# Side-chain swaps in a minibinder against a Streptomyces carrier domain

The surface covered by the binder was a mostly helical face of a carrier domain-containing protein from Streptomyces, where leucine and valine side chains lay beside small polar residues and several acidic ones. The 83-residue minibinder met it mainly through its helices 3 and 4. All structures and binding outcomes reported here were predicted by computer, and none was measured.

Target sequence: MSLTVTEADPRLIRNGCPFREAVRTPLERSEITEKVRKNVGALLNSPTDFPETDLLSAHGLDSLTSVQLTLYLEDEFGVLFEDDELSIENFATLESIVGLLDKKVEE

Starting binder sequence: DALEEFRREARELIDVAFDALEEEDPSFAARAPEFERELDEILRRARSILEAFAGLRRIVIRRFGGLYEAFKEAVKRWLAERQ

Co-folded model of the target and the binder:
Amino acid sequence: MSLTVTEADPRLIRNGCPFREAVRTPLERSEITEKVRKNVGALLNSPTDFPETDLLSAHGLDSLTSVQLTLYLEDEFGVLFEDDELSIENFATLESIVGLLDKKVEE
Amino acid sequence: DALEEFRREARELIDVAFDALEEEDPSFAARAPEFERELDEILRRARSILEAFAGLRRIVIRRFGGLYEAFKEAVKRWLAERQ
């Protein structure tokens, strides 16, 4: 009936999704969130398991570090932010950063 | 004085980026007057170093796209020195 998952490439097939890579052309929001938390954690040298709505400034992210984060996210997601997207408001929380990226990757 | 410190940092960022771009492409310096007013506007409008970076980055992408990698490396280096 069932075989071990070691025989198939699980990165191409997911439970609950009948189509393979065509369905996943845009990144899922949860995947974006995971990548953002990883990049922020690297900059803060600390875990980022705090709520997405927390102010990143309370966790040590300032304007200079936000410039670094921008460069990391550009490389990670293959996007070029518009100048009006690089704002204090858009980089205030994980939620706002993920929301911005979710929009950018659909373009 | 907090505003003065921000403007000093923004000017430093611009200087560092331009020095690197000039080193990468010697013809860059001859073109600097073409966007001098745009740079002044960036310094006047930006509310943070992030926004100053955003404006400068846009100039590089739009006018000097072949130099964008050099620009990014210069900014990364500048950021590392400030930590």
């Amino acid at each position: 009936m069932s075989l071990t998952v070691t025989e198939a490439d699980p990165r191409l097939i997911r439970n609950g999704c009948p189509f393979r890579e065509a369905v996943r052309t845009p990144l899922e929001r949860s995947e974006i969130t995971e990548k953002v938390r990883k990049n922020v954690g690297a900059l803060l040298n600390s875990p980022t398991d705090f709520p997405e709505t927390d102010l990143l400034s309370a966790h040590g992210l300032d304007s200079l570090t936000s410039v670094q984060l921008t460069l990391y996210l550009e490389d990670e997601f293959g996007v070029l932010f518009e100048d009006d997207e690089l704002s204090i408001e858009n980089f205030a929380t994980l939620e706002s950063i993920v929301g911005l990226l979710d929009k950018k990757v659909e373009e | 004085d907090a505003l003065e410190e921000f403007r000093r940092e923004a000017r430093e960022l611009i200087d560092v980026a331009f020095d690197a771009l000039e080193e990468e492409d010697p013809s860059f310096a001859a073109r600097a007057p073409e966007f001098e007013r745009e740079l002044d506007e960036i310094l006047r409008r930006a509310r943070s170093i992030l926004e100053a970076f955003a404006g400068l980055r846009r100039i590089v992408i739009r006018r000097f796209g072949g130099l964008y990698e050099a620009f990014k490396e210069a900014v990364k280096r500048w950021l590392a020195e400030r930590q």

Each design made a pair of swaps in the reference, meaning the best binder up to that point, which was at first the starting sequence. Because the swaps came in pairs, their individual roles could only be inferred.

## Helix 3 and the loop before it

The first design combined R47D and F53I. Binder R47 had formed a salt bridge with target E89, while F53 had rested against target V67, T70, L71 and L86. Against the reference, the variant lost heavily on predicted affinity. D47 made no stable contact, and I53 reached only V67. A branched aliphatic side chain probably could not span the patch covered by the ring, although the charge reversal may also have contributed.

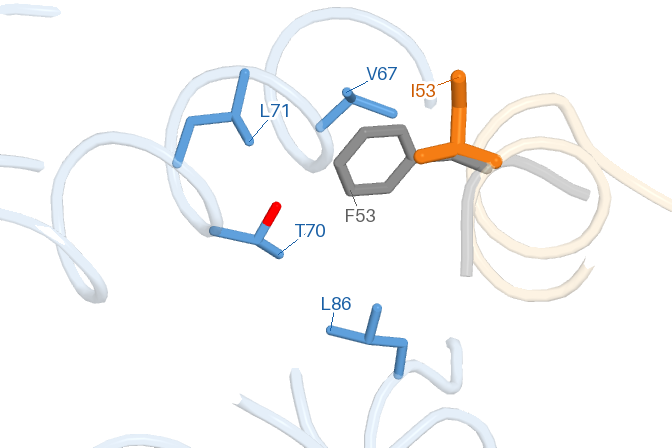
F53I beside target V67, T70, L71 and L86, with the old side chain in gray, the new one in orange and target residues in blue. In every panel, a dashed line is a polar contact in that particular model; only those that persist from model to model count as bonds in the text.

The next design paired F53H, at the same patch, with Q83H, at a binder loop residue that had only grazed target Q68. Modelling suggested much poorer binding. The complex could not be placed with confidence, so no new contacts could be read. Histidine is smaller and more polar than phenylalanine, which may have suited this nonpolar surface badly.

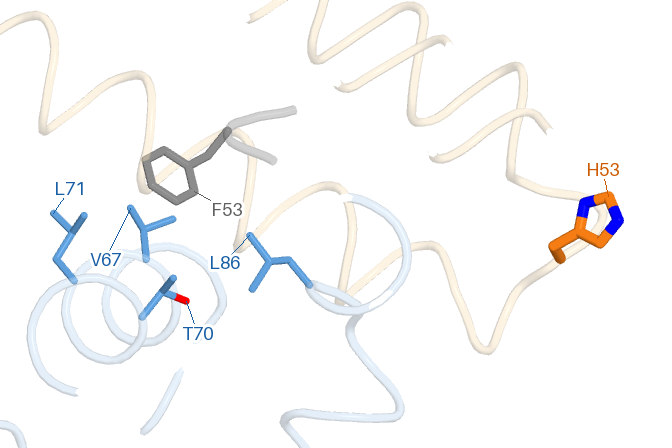
F53H near target V67, T70, L71 and L86, with the variant laid onto the reference pose.

L50V and R58I followed. Binder L50 had made a backbone hydrogen bond to target S63 and packed against S66, V67, L86, S87 and F91, and R58 had been salt-bridged to target D83. Introduced into the reference, the pair produced a loss in predicted binding. V50 merely brushed S63, S66 and V67, while I58 touched D83 without a charge to pair with it. The backbone bonds from binder positions 49 and 50 to S63 both disappeared, suggesting that the shorter side chain seated this end of the helix less well.

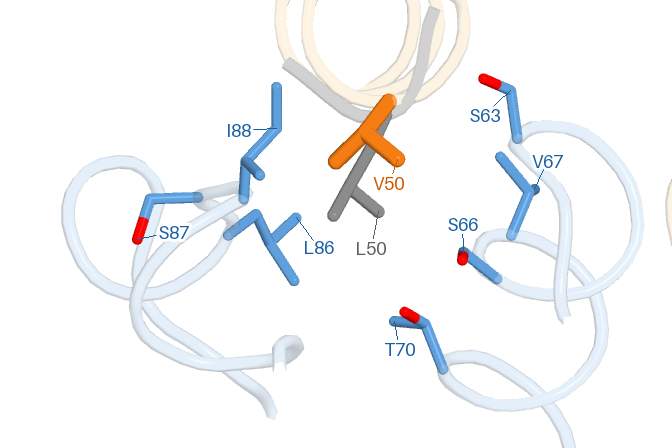
L50V among target S63, S66, V67, L86 and S87.

F53M replaced the ring lying across target V67, T70, L71 and L86, and G55S changed a binder residue with no stable target contact. Against the reference, this design lost on computed affinity. M53 retained only V67, and S55 made no steady contact either. Hydrophobic character alone seemed insufficient at position 53 without the breadth of a ring.

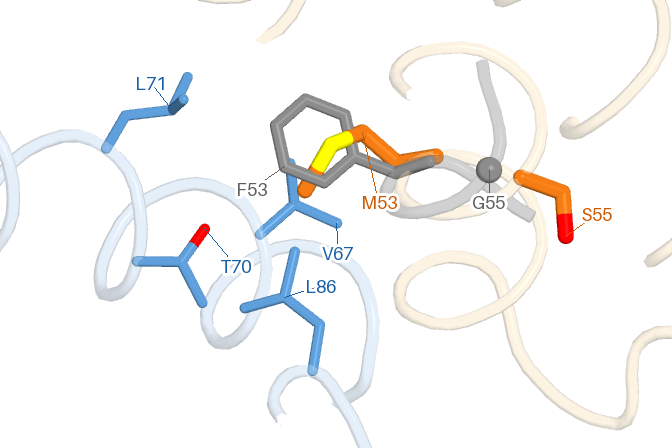
F53M and G55S with target V67, T70, L71 and L86.

I49Q was then combined with E51R. Binder I49 had packed against target S63 and L64, with a backbone hydrogen bond to S63, and E51 had sat near the like charge of target E89. Modelling suggested essentially unchanged binding. Q49 preserved the isoleucine's contacts, and R51 gained a salt bridge to target D83 and hydrogen bonds to the backbone of D83 and L86. The bridge from binder R47 to E89 was lost, possibly offsetting these gains.

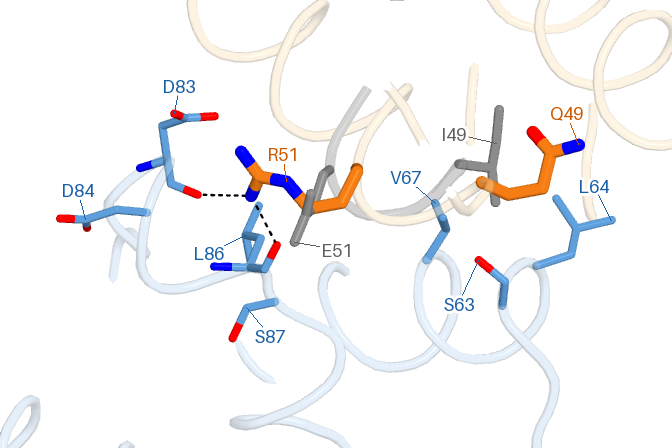
I49Q and E51R near target S63, L64, D83 and L86.

The next swaps were L50F and R57K. Binder L50 had occupied the site lined by target S66, V67, L86, S87 and F91, while R57 had bridged to target E74, hydrogen-bonded to the F81 backbone and touched L86. Introduced into the reference, they produced a large gain in predicted binding, and this design became the reference. F50 kept the leucine's contacts and added packing against S63. K57 reproduced the arginine's interactions, and binder K72 gained a bridge to E74, although R47 and S48 lost their contacts. Fuller occupation of the site by the ring was a plausible explanation, but neither swap was tested alone.

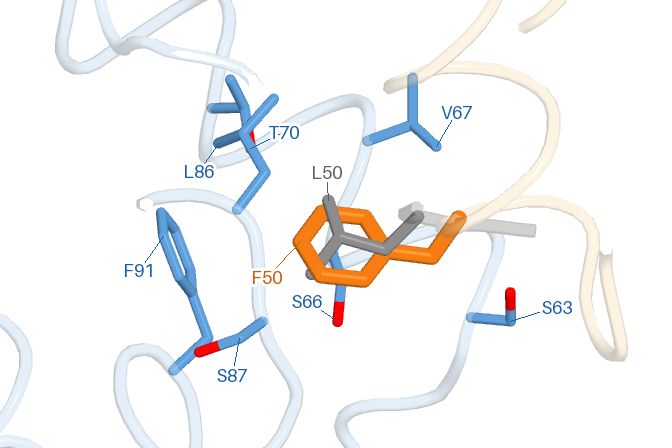
L50F among target S63, S66, V67, L86, S87 and F91.

F53E and A54F altered adjacent binder residues, the first covering target V67, T70, L71 and L86 and the second touching L86. Against the new reference, the variant lost heavily on predicted affinity. The model found no reliable binding arrangement. A carboxylate on a hydrophobic patch was a likely liability, and a ring in place of alanine may have added crowding.

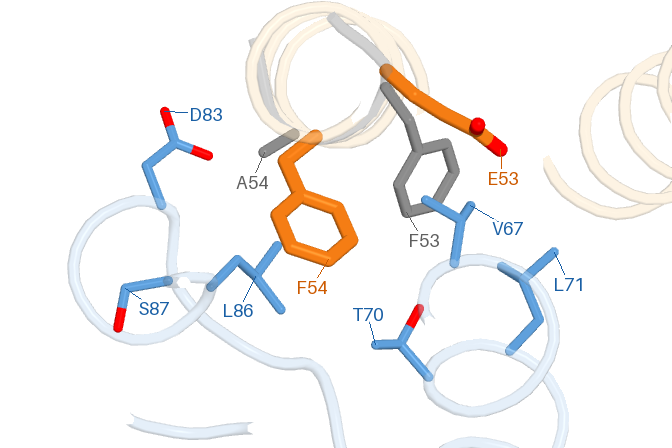
A54F and F53E near target V67, T70, L71, D83 and L86.

## Helices 3 and 4 across the target face

K57A was paired with K72R. Binder K57 had engaged target E74, the F81 backbone and L86, while K72 had packed against target L71 and bridged to E74 and D75. Modelling suggested about the same binding. A57 kept only a glancing contact with L86, whereas R72 retained both bridges and added packing on E74 and a hydrogen bond to the L71 backbone. The arginine may have compensated for the missing lysine, or position 57 may have contributed less than its contacts implied.

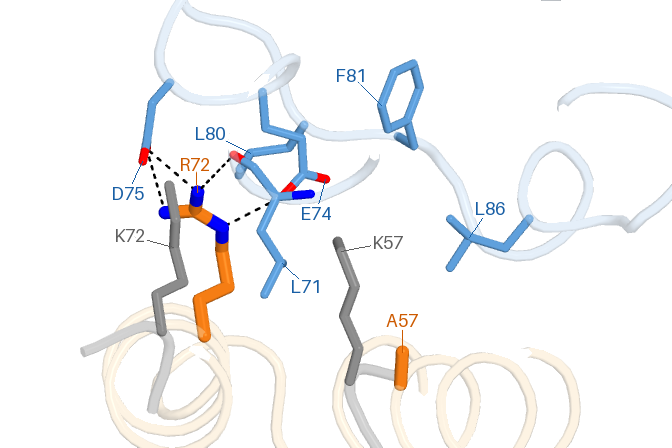
K72R and K57A near target L71, E74, D75, F81 and L86.

F53M was tried again, now with L79V. Binder F53 had covered its usual patch, and L79 had lain against target L64, V67 and Q68. Introduced into the reference, the pair produced a large loss in computed binding. M53 again touched only V67, while V79 kept the leucine's partners. The visible deficit was thus at position 53, although the shorter valine may also have packed less snugly.

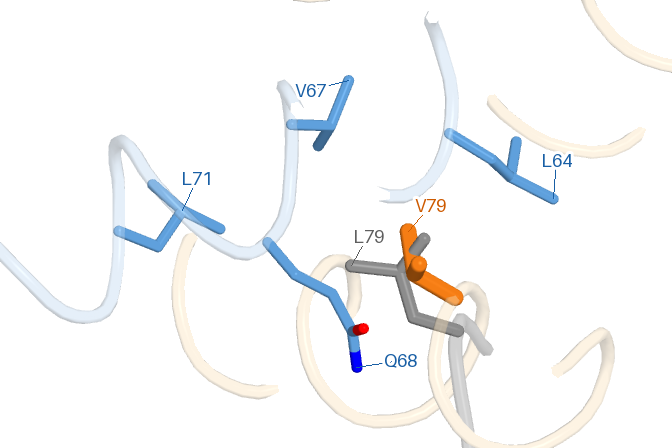
L79V beside target L64, V67, Q68 and L71.

The following design carried S48A and F50E. Binder S48 had only skimmed target S63, whereas F50 had contacted S63, S66, V67, L86, S87 and F91. Against the reference, it fell far behind on predicted affinity. A48 remained peripheral, and E50 hydrogen-bonded to S63 but gave up the rest of the site. The added polar bond apparently could not replace the nonpolar packing.

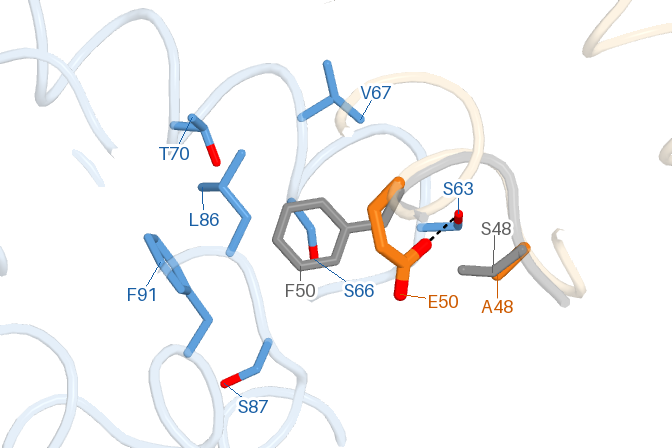
F50E and S48A near target S63, S66, V67, L86 and F91.

F50Y added a hydroxyl to the same ring, and K76P replaced a binder lysine that had touched target L71 and bridged to D75. Modelling suggested far poorer binding. Y50 packed against target S66, T70, L86, S87, I88 and F91 but left S63 and V67, and both backbone bonds to S63 were lost. P76 touched only target Q68. The hydroxyl may have displaced the ring, and proline may have distorted helix 4 as well as removing a salt bridge.

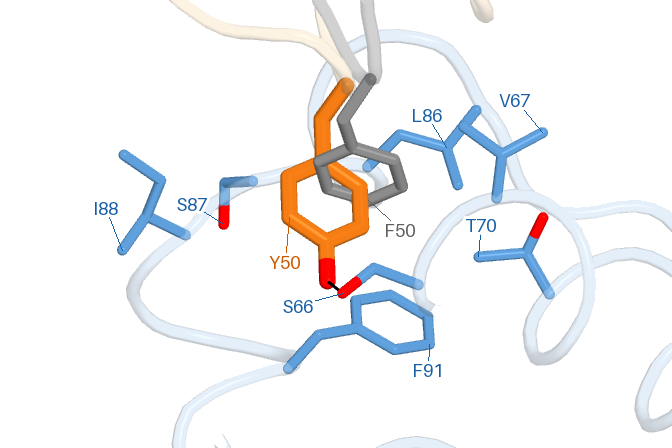
F50Y among target S66, T70, L86, S87, I88 and F91.

A54V and K76R came next. Binder A54 had touched target L86, and K76 had contacted target L71 and D75. Introduced into the reference, they produced a gain in predicted binding, and the design was carried forward as the reference. V54 packed against D83 as well as L86, while R76 kept the D75 bridge without touching L71. Valine may have filled spare room beside the target loop. However, binder F50 lost contact with F91, F53 with L86 and K72 with E74, so the contacts explained the gain only in part.

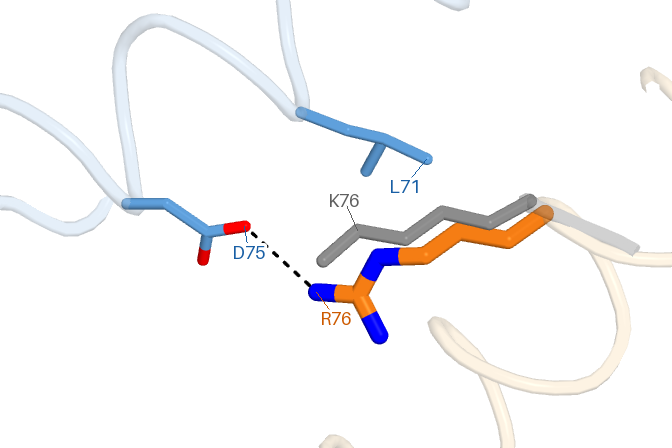
K76R beside target L71 and D75.

## The interface rim, its centre and helix 2

E41R changed a helix 2 residue with no stable target contact, and I49A shortened the binder side chain that had rested on target S63 and L64. Against the updated reference, the variant lost on predicted affinity. R41 made no steady contact, while A49 only grazed S63, L64 and V67 and lacked the backbone bond to S63. Since glutamine had preserved the contacts here, side-chain size seemed to matter more than strict hydrophobicity.

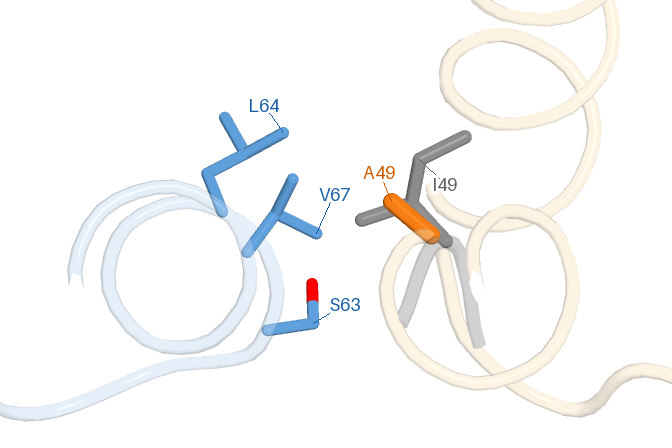
I49A near target S63, L64 and V67.

F28A and R47Y altered binder residues in helix 2 and the following loop, neither of which held a stable target contact in the reference. Modelling suggested unchanged binding. Neither replacement engaged the target, consistent with both positions lying outside the working interface.

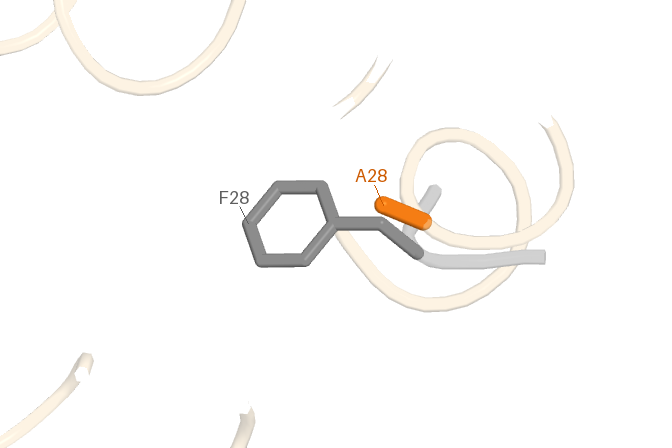
F28A, with no target residue close enough to be drawn.

F53V was combined with R82M. Binder F53 had packed against target V67, T70 and L71, and R82 had been in marginal contact with target L64. Introduced into the reference, the pair produced a loss in predicted binding. M82 remained marginal, and V53 touched only V67. As with isoleucine and methionine, reduced coverage of the patch was the likely cause.

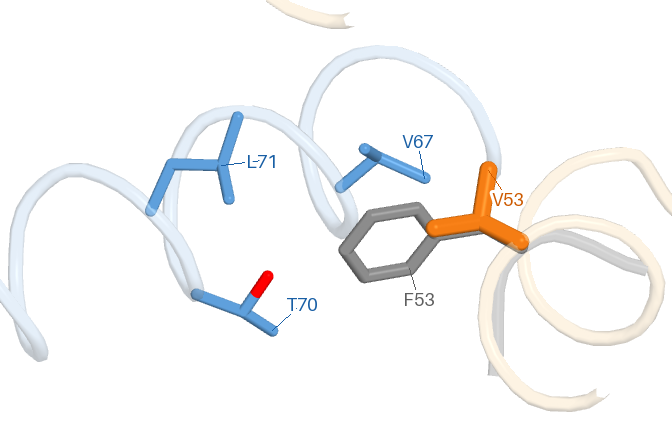
F53V beside target V67, T70 and L71.

R47Y was also paired with I61L. Binder R47 had no steady partner, and I61 had packed against target L80. Against the reference, the variant tied on computed affinity. Y47 again made no lasting contact, and L61 kept the packing on L80, suggesting that either aliphatic shape fitted there.

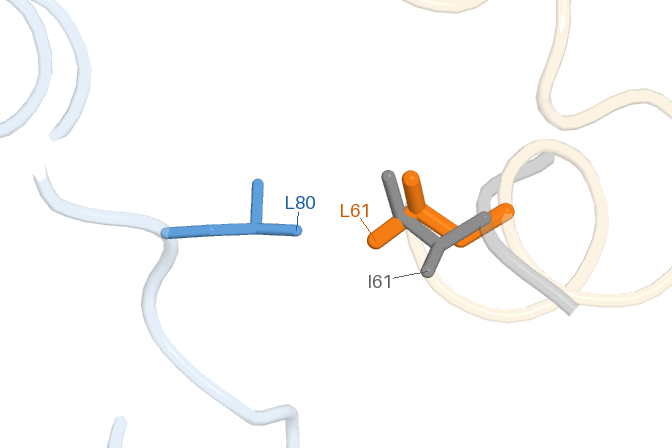
I61L beside target L80.

## The complete interface

The best design overall carried L50F, A54V, R57K and K76R. It was predicted to bind far better than the starting binder, with a confidently modelled interface.

Final binder sequence: DALEEFRREARELIDVAFDALEEEDPSFAARAPEFERELDEILRRARSIFEAFVGLKRIVIRRFGGLYEAFKEAVRRWLAERQ

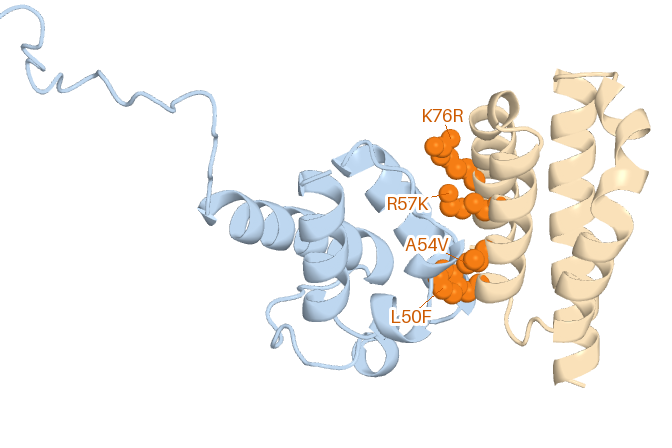
The final complex, with the target in pale blue, the binder in pale orange and side chains that differ from the start as orange spheres.

The predictions favored phenylalanine at binder positions 50 and 53. F50 filled the site between target S63, S66, V67, L86 and S87, and F53 covered V67, T70 and L71. Every design that replaced F53 was predicted to bind more weakly, as were those with valine, glutamate or tyrosine at 50, although each carried a second swap. Position 49 appeared to need a side chain as substantial as isoleucine or glutamine, along with the backbone bond to S63. Valine suited position 54, and isoleucine or leucine suited 61. Binder V75, W78 and L79 extended the packing over target L64, V67, Q68 and L71, and Y68 hydrogen-bonded to E74.

Around this core, the favored designs set basic residues against the target's acids: binder K57 at E74, R58 at D83, and K72 and R76 at D75. Extra polar contacts did not reliably improve predicted binding, and alanine at 57 was tolerated alongside R72. The predictions argued against smaller or acidic side chains at 50 and 53 and alanine at 49. Less directly, they also argued against a bulky ring at 54 and proline within helix 4.